Researcher: The site on this acyl-CoA thioesterase from Acidobacteriota poses a mixed chemical problem: strands bearing small hydrophobic side chains lie beside loops rich in arginine, so a binder must suit both greasy and charged surfaces.

The target sequence is MGVVYHANYLVWFEIGRTEFCRARGFSYRDMEENENAFLVVAESYCRYKAPAYYDDVLVVRTHITELRRRSLRFGYEIVRESDGVVIAEGETGHVVTDSTGRVRTFPPGFAELLLSAPSESENVGEPVPEDEPPL

The starting design, an 81-residue minibinder, is MSEEERRRFRRMQERRARRNFENVLEDIKNYSKEEQEELYEILEELVKHPFNPFYLLLFQAELLDGDSVESIREKVRRLIQ

Co-folded model of the target and the binder:
């Protein structure tokens, strides 16, 4: 019987939103370096739905639930590829700030990229690590 | 994380919280006097729960977007549930 994987799925959510953005040409680095704008995680939320085991392949699915001038909310599902069972769900809330931490708007063009069609597949599949101990 | 690193992290978070709080107080001033009183009540509710200085960024974003007091109240209630 496999060992139950009890990872903090917030890391998986980060992988998912990073790929979501990359597939649409949205670069965190460009926004930070060229526009002095930072997308800060202001809240995160994870609900465990089912156990995952070693050798499971998990796919993180990411979507936008809200996009505003100064904020963004992602929703997530982590599913087991083999049977489609939802392992975890979540949301993250983000605010755009400058380097001093003051809230500002998305720079021109960046929010629009998030609404565009992806240029390639954005789903991220990762095997559950066998050698990483549970908490 | 060492005890020294934990103390340094806490001090950084306290400074961030103070800055975020001050920014919120300044941005509330852009609303009408009646609305300001309601917003101070909402802010008071937000800071009573286990304090997360990043929630003040969400509050500030709502203020700067010009959201209604009713909309802001609903979102804060969701945050603190």
């Amino acid at each position: 019987m496999g060992v139950v994987y009890h990872a903090n799925y917030l890391v998986w959510f980060e992988i998912g939103r990073t790929e979501f953005c990359r597939a649409r040409g949205f670069s965190y680095r460009d926004m930070e370096e060229n526009e002095n704008a930072f997308l800060v995680v202001a809240e995160s939320y994870c609900r465990y739905k089912a156990p995952a085991y070693y050798d499971d392949v998990l796919v993180v699915r990411t979507h936008i639930t809200e996009l505003r001038r100064r904020s963004l909310r992602f929703g997530y599902e982590i599913v087991r590829e083999s049977d489609g069972v939802v392992i975890a769900e979540g949301e993250t809330g983000h605010v755009v700030t400058d380097s001093t931490g003051r809230v500002r708007t998305f720079p021109p063009g960046f929010a629009e990229l998030l609404l565009s069609a992806p240029s390639e597949s954005e789903n991220v599949g990762e095997p559950v690590p066998e050698d990483e101990p549970p908490l | 994380m060492s005890e020294e690193e934990r103390r340094r992290f806490r001090r950084m978070q306290e400074r961030r919280a103070r800055r975020n709080f001050e920014n919120v107080l300044e941005d509330i001033k852009n609303y009408s006097k009646e609305e300001q009183e309601e917003l101070y009540e909402i802010l008071e509710e937000l800071v009573k729960h286990p304090f997360n200085p990043f929630y003040l960024l969400l509050f500030q974003a709502e203020l700067l977007d010009g959201d209604s007091v009713e909309s802001i109240r609903e979102k804060v209630r969701r945050l603190i549930q």

Modeller: Every structure here is computed, and each mutation's effect is inferred from how a prediction rates the interface, not from measurement. At the start, the binder's third helix lays F54, L57 and L58 across the target's strands. Further along, binder L64 meets target R70 and V103, and binder D65 forms salt bridges with target R68, R69 and R70.

Researcher: What does R19N/F54W/A61R do?

Modeller: It is predicted to be severely damaging, with no reliable binding pose. Binder R19, in the first helix, grazed target T100, while F54 rested on target V40 and A42. Binder A61 sat lightly against target R70, V95 and V103. An arginine there might bring both crowding and charge repulsion, but the three mutations cannot be separated.

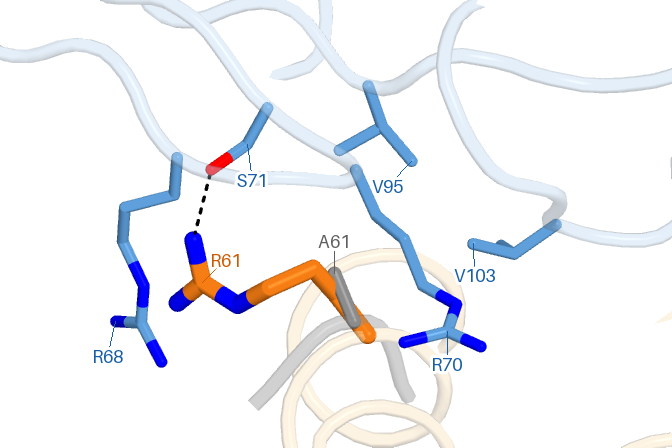
Binder A61R with target R68, R70, S71, V95 and V103, showing the old side chain in gray, the new in orange and target residues in blue. These views use one predicted model apiece and draw its polar contacts as dashes; the discussion ignores those that don't recur across predictions.

Researcher: And A61D/L64F, both in the third helix?

Modeller: This variant ranks far below the start, again without a dependable placement. Aspartate might seem to suit target R70, but binder position 61 also faces target V95 and V103, where burying a charge would be costly. Phenylalanine may also be too bulky for the space L64 fills against target R70 and V103.

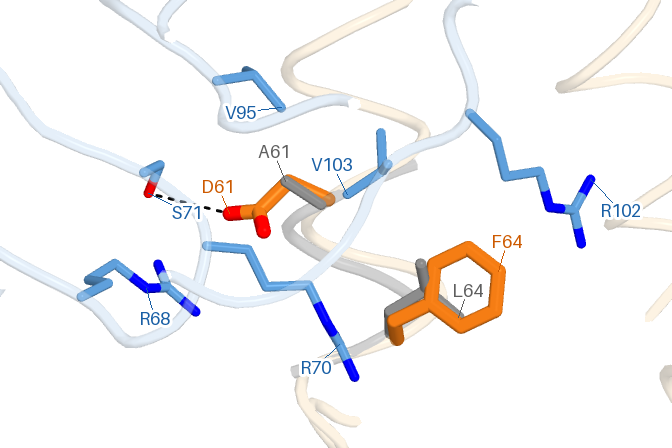
Binder L64F and A61D with target R68, R70, S71, V95, R102 and V103.

Researcher: How about Y40K/F54N/Y55K?

Modeller: Predicted affinity increases, and this becomes the running best. Binder N54 gives up the phenylalanine's contact with target V40, keeps A42 and hydrogen-bonds to the backbone of V41. An amide suits exposed strand backbone, which could explain the gain, though it is not tested alone. Binder K55 only brushes target A42, whereas the tyrosine lay against E43, and position 40 stays off the interface. The gain comes despite lost hydrogen bonds from binder N23 to target R102 and from D65's backbone to target R69.

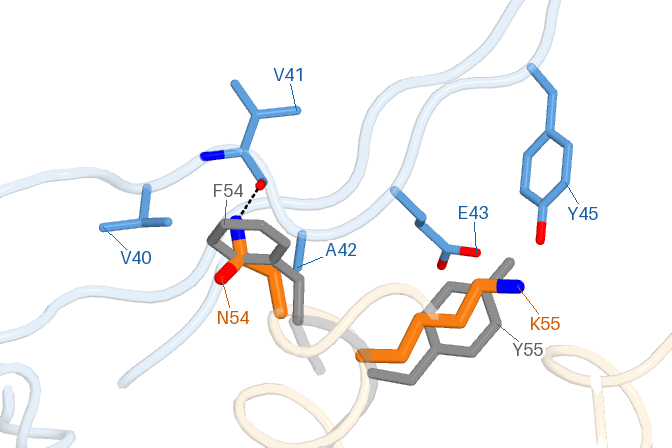
Binder F54N and Y55K with target V40, V41, A42, E43 and Y45.

Researcher: What follows from R19V/N20D in the first helix?

Modeller: It ranks lower than the running best. Binder R19 skimmed target T100 and G101, which the shorter valine no longer steadily reaches, while D20 grazes G101 as asparagine did. Binder L57 loses target T97, although D65 regains its backbone bond. Lost reach is one possible cause, and both residues also favor helices less than arginine does.

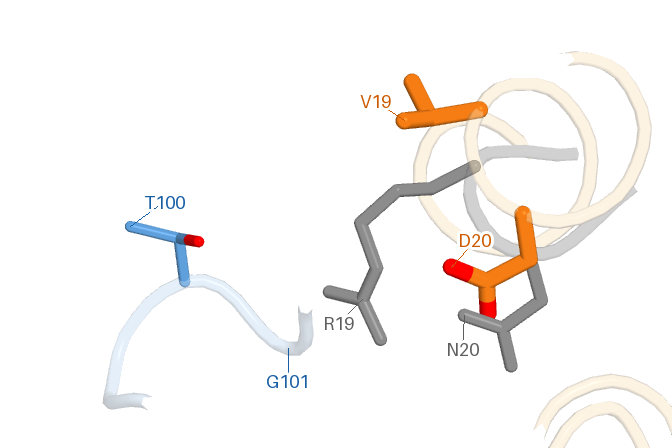
Binder R19V and N20D with target T100 and G101.

Researcher: What about K75L/L79M in the fourth helix?

Modeller: The pair is predicted to be tolerated, ranking about level, so it is not carried forward. Binder K75 paired with target E66 but also lay near the like-charged R68. Leucine removes attraction and repulsion together, which may cancel. Binder M79 only skims target E43 and Y45, where leucine sat firmly against E43.

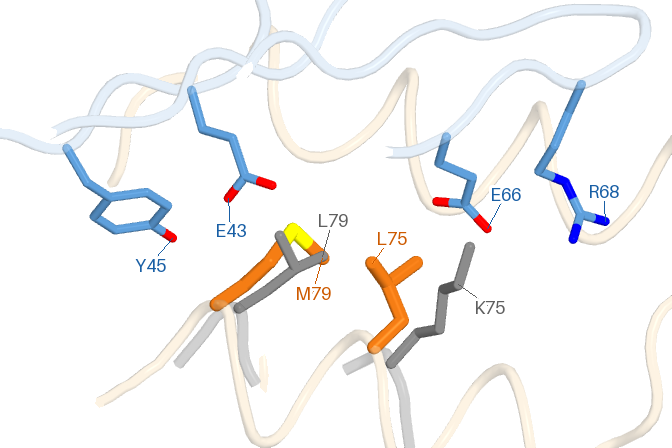
Binder K75L and L79M with target E43, Y45, E66 and R68.

Researcher: How does R19M/D67A/L79Q fare?

Modeller: Predicted affinity decreases sharply. Binder D67, in the loop after the third helix, had a salt bridge to target R68 that alanine cannot make. Binder Q79 loses target E43, and M19 only grazes T100. Binder L64's backbone bond to target R70 and K75's pairing with target E66 also go. Despite gains at binder N23 and K55, the grip around the arginine loop appears to loosen.

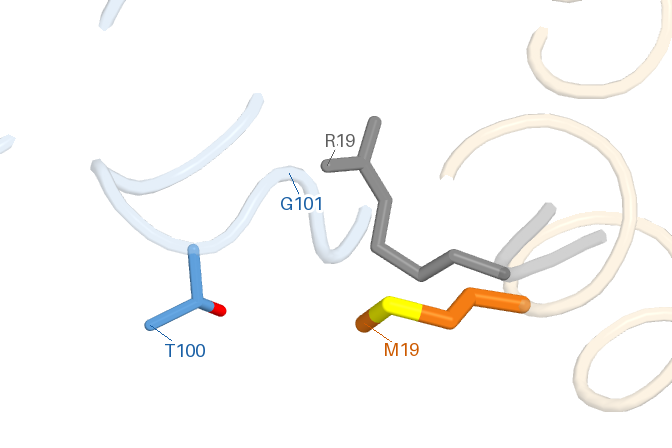
Binder R19M with target T100 and G101.

Researcher: And N20Y/E44D/K75L?

Modeller: This is predicted to be advantageous and becomes the running best. Binder Y20 lies against target G101, which asparagine hardly reached. Glycine leaves its backbone uncovered, offering a flat surface for a ring. Binder position 44, in the second helix, has no steady contact either way, and L75 again drops its charged interactions. Tyrosine is the likeliest contributor, although no variant isolates it.

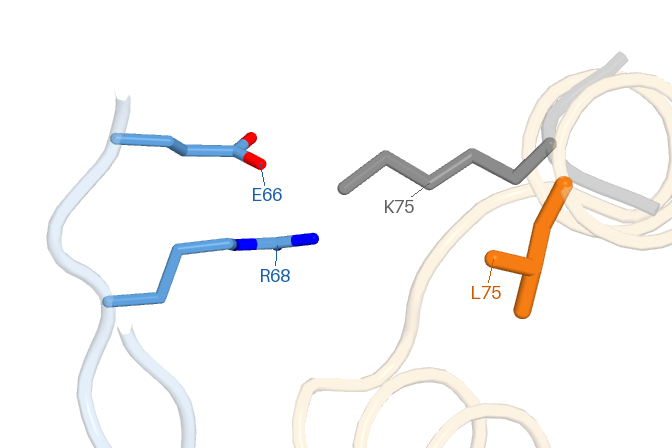
Binder K75L with target E66 and R68.

Researcher: What happens with E3R/E14A/P50S?

Modeller: The ranking is essentially unchanged, and the running best stands. These binder positions, in the first helix and the loop before the third, make no lasting target contact before or after. Elsewhere, binder N52 gains a hydrogen bond to target A42's backbone while L64 loses its bond to target R70, with no evident net effect.

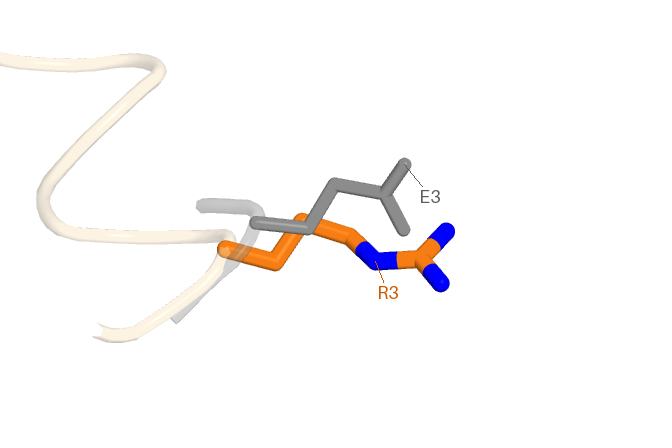
Binder E3R, with no target residue near enough to draw.

Researcher: What does K55Y/E62A do?

Modeller: It ranks higher, giving a new running best. Binder position 55 returns to its starting tyrosine, lightly touching target E43 as well as A42. Binder E62 began with a salt bridge to target R68 but by now only grazes it, so alanine sacrifices little. These small contact changes do not really explain the improvement.

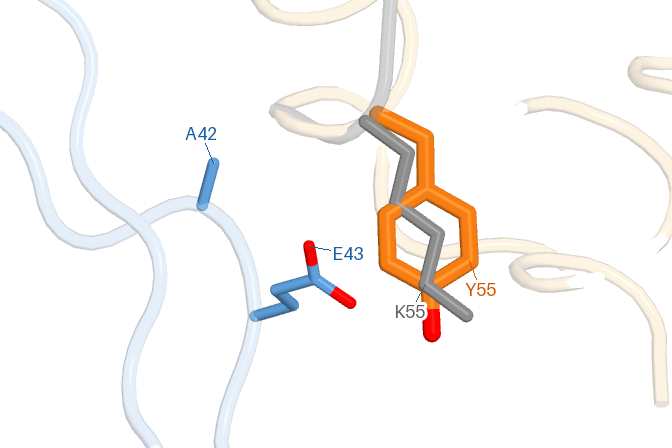
Binder K55Y with target A42 and E43.

Researcher: And L57V/Q60I, in the third helix?

Modeller: Predicted affinity decreases. Binder L57 spanned target V40, V95, T97 and V103, but valine reaches only V95 and V103. Binder I60 meets V103 as glutamine did. Binder Y20 moves from target G101 to R102 and V103, N54 loses its bond to V41, and R19 loses one it has by now formed with target T100's backbone. Leucine's length probably helps seat the helix.

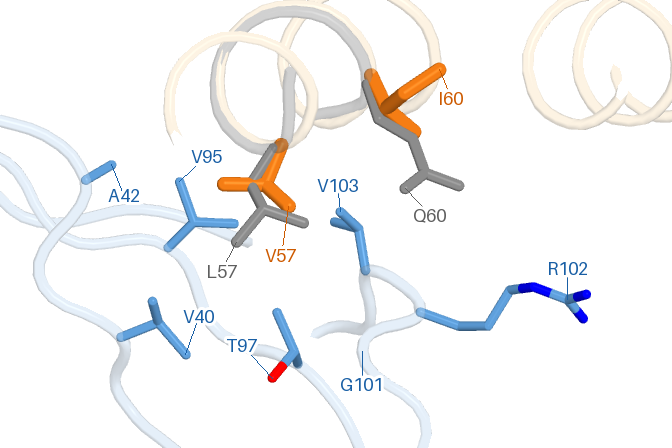
Binder L57V and Q60I with target V40, A42, V95, T97, G101, R102 and V103.

Researcher: How about R19L/Y55G/D65R?

Modeller: That ranks far lower, and the pose shifts. Binder D65 was salt-bridged to target R68, R69 and R70, whereas R65 puts a positive charge beside R68. The links from binder D67 and L64 to that loop also break. Charge reversal is the most plausible cause, but L19 also forfeits the hydrogen bond to target T100, and G55 loses target E43 and may weaken its helix.

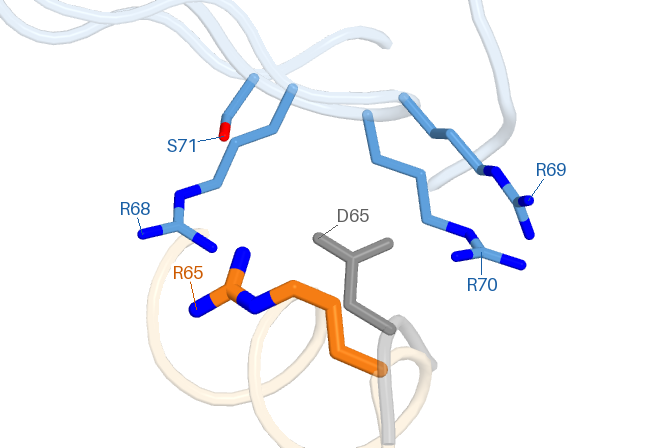
Binder D65R with target R68, R69, R70 and S71.

Researcher: What is the prediction for Q60K/A61Q/L64Q?

Modeller: It is heavily damaging, and no trustworthy pose emerges. All three binder positions bordered target V103. The variant adds a positive charge, enlarges the alanine and makes the leucine polar, any of which could disturb a nonpolar patch flanked by arginines.

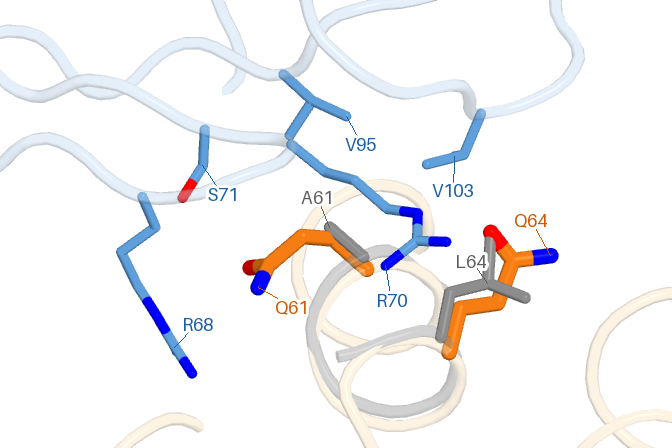
Binder A61Q and L64Q with target R68, R70, S71, V95 and V103.

Researcher: And N52A/A61L?

Modeller: Predicted affinity falls steeply. Binder L61 presses on target R70 and S71, more contact than alanine made, but its neighbors pay: binder L57 loses target V103, L58 loses V95, and L64 loses its backbone bond to R70. The larger side chain seems to prop the helix away. Binder A52, in the preceding loop, gives up only a faint touch on target A42.

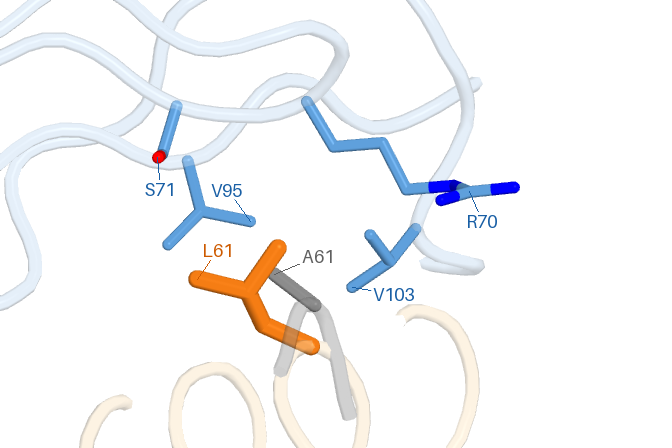
Binder A61L with target R70, S71, V95 and V103.

Researcher: What about Q60G/A61V/D65M?

Modeller: It ranks far below the running best, with no credible docking. Glycine removes the binder side chain that lay on target V103, valine adds branched bulk at position 61, and methionine cannot pair with the target's arginines as D65 did. Each is a plausible liability.

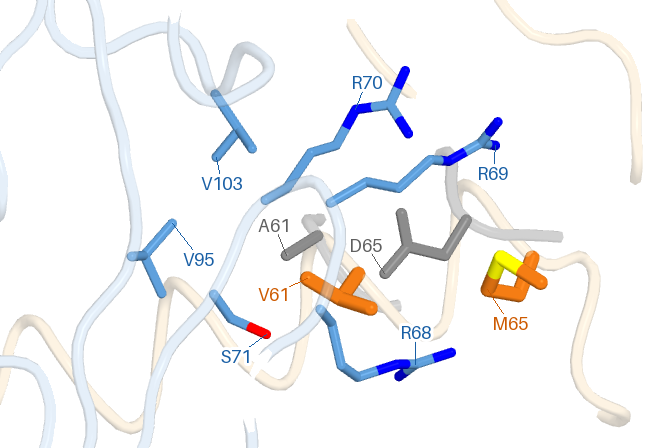
Binder D65M and A61V, overlaid on the earlier design's pose, with target R68, R69, R70, S71, V95 and V103.

Researcher: How does L64Q/R78Q/L79H compare?

Modeller: Predicted affinity decreases greatly. Binder Q64 keeps leucine's contacts and adds hydrogen bonds to target R70 and the backbone of V103, but these may not repay the cost of taking an amide out of water. In the fourth helix, binder Q78 loses arginine's salt bridge to target E43, along with its repulsion from target R73. Binder H79 only skims E43. Extra hydrogen bonds evidently do not guarantee a better ranking.

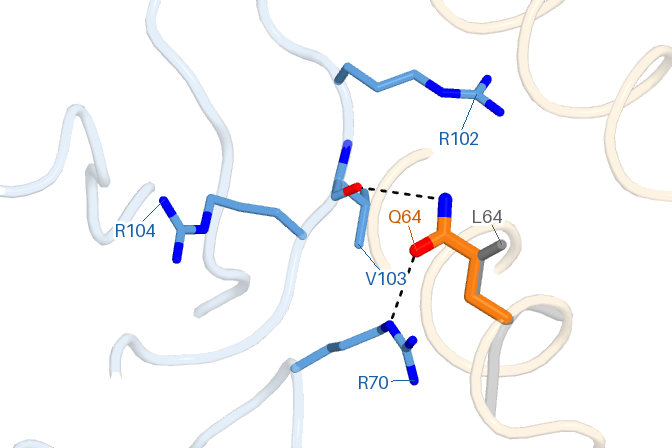
Binder L64Q with target R70, R102, V103 and R104.

Researcher: And R19K/A61L/D67S?

Modeller: This is predicted to be damaging. Binder L61 again meets target R70 and S71, with the same losses at binder L57, L58 and L64, which strengthens the crowding interpretation. Binder K19 rests on target T100 without arginine's hydrogen bond, and S67 gives up the salt bridge to target R68.

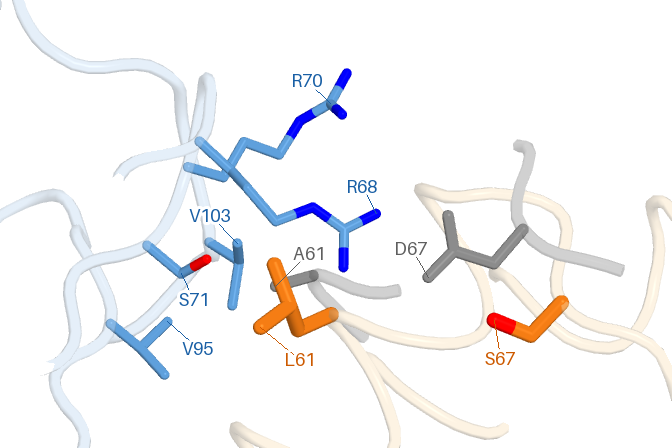
Binder A61L and D67S with target R68, R70, S71, V95 and V103.

Researcher: Which design comes out best overall?

Modeller: The one carrying N20Y/Y40K/E44D/F54N/E62A/K75L, with Y55 restored. It ranks far above the start, and its interface is confidently predicted.

Its sequence is MSEEERRRFRRMQERRARRYFENVLEDIKNYSKEEQEELKEILDELVKHPFNPNYLLLFQAALLDGDSVESIRELVRRLIQ

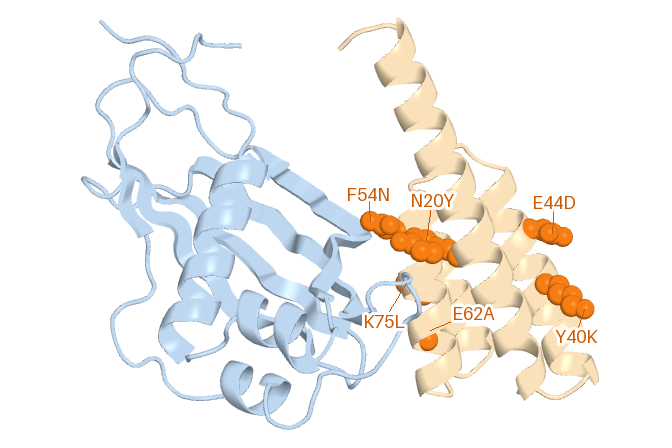
The final complex, with the target pale blue, the binder pale orange and side chains that differ from the start as orange spheres.

Researcher: So what does this target want from a binder?

Modeller: The mutations come in groups, so individual preferences are inferences. The predictions favor a closely seated helix, with binder leucines at 57, 58 and 64 covering the target's valines, Q60 beside V103, and a small alanine at 61. They favor aspartates at binder 65 and 67 facing the target's arginine loop, and an amide at 54 for target V41's backbone. At the margins, the best design uses R19 to bond to target T100, a ring at 20 over G101, N23 against R102, and R78 opposite E43. They disfavor anything larger at 61, a positive or neutral residue at 65, a shorter one at 57, and replacing R19, L64 or D67.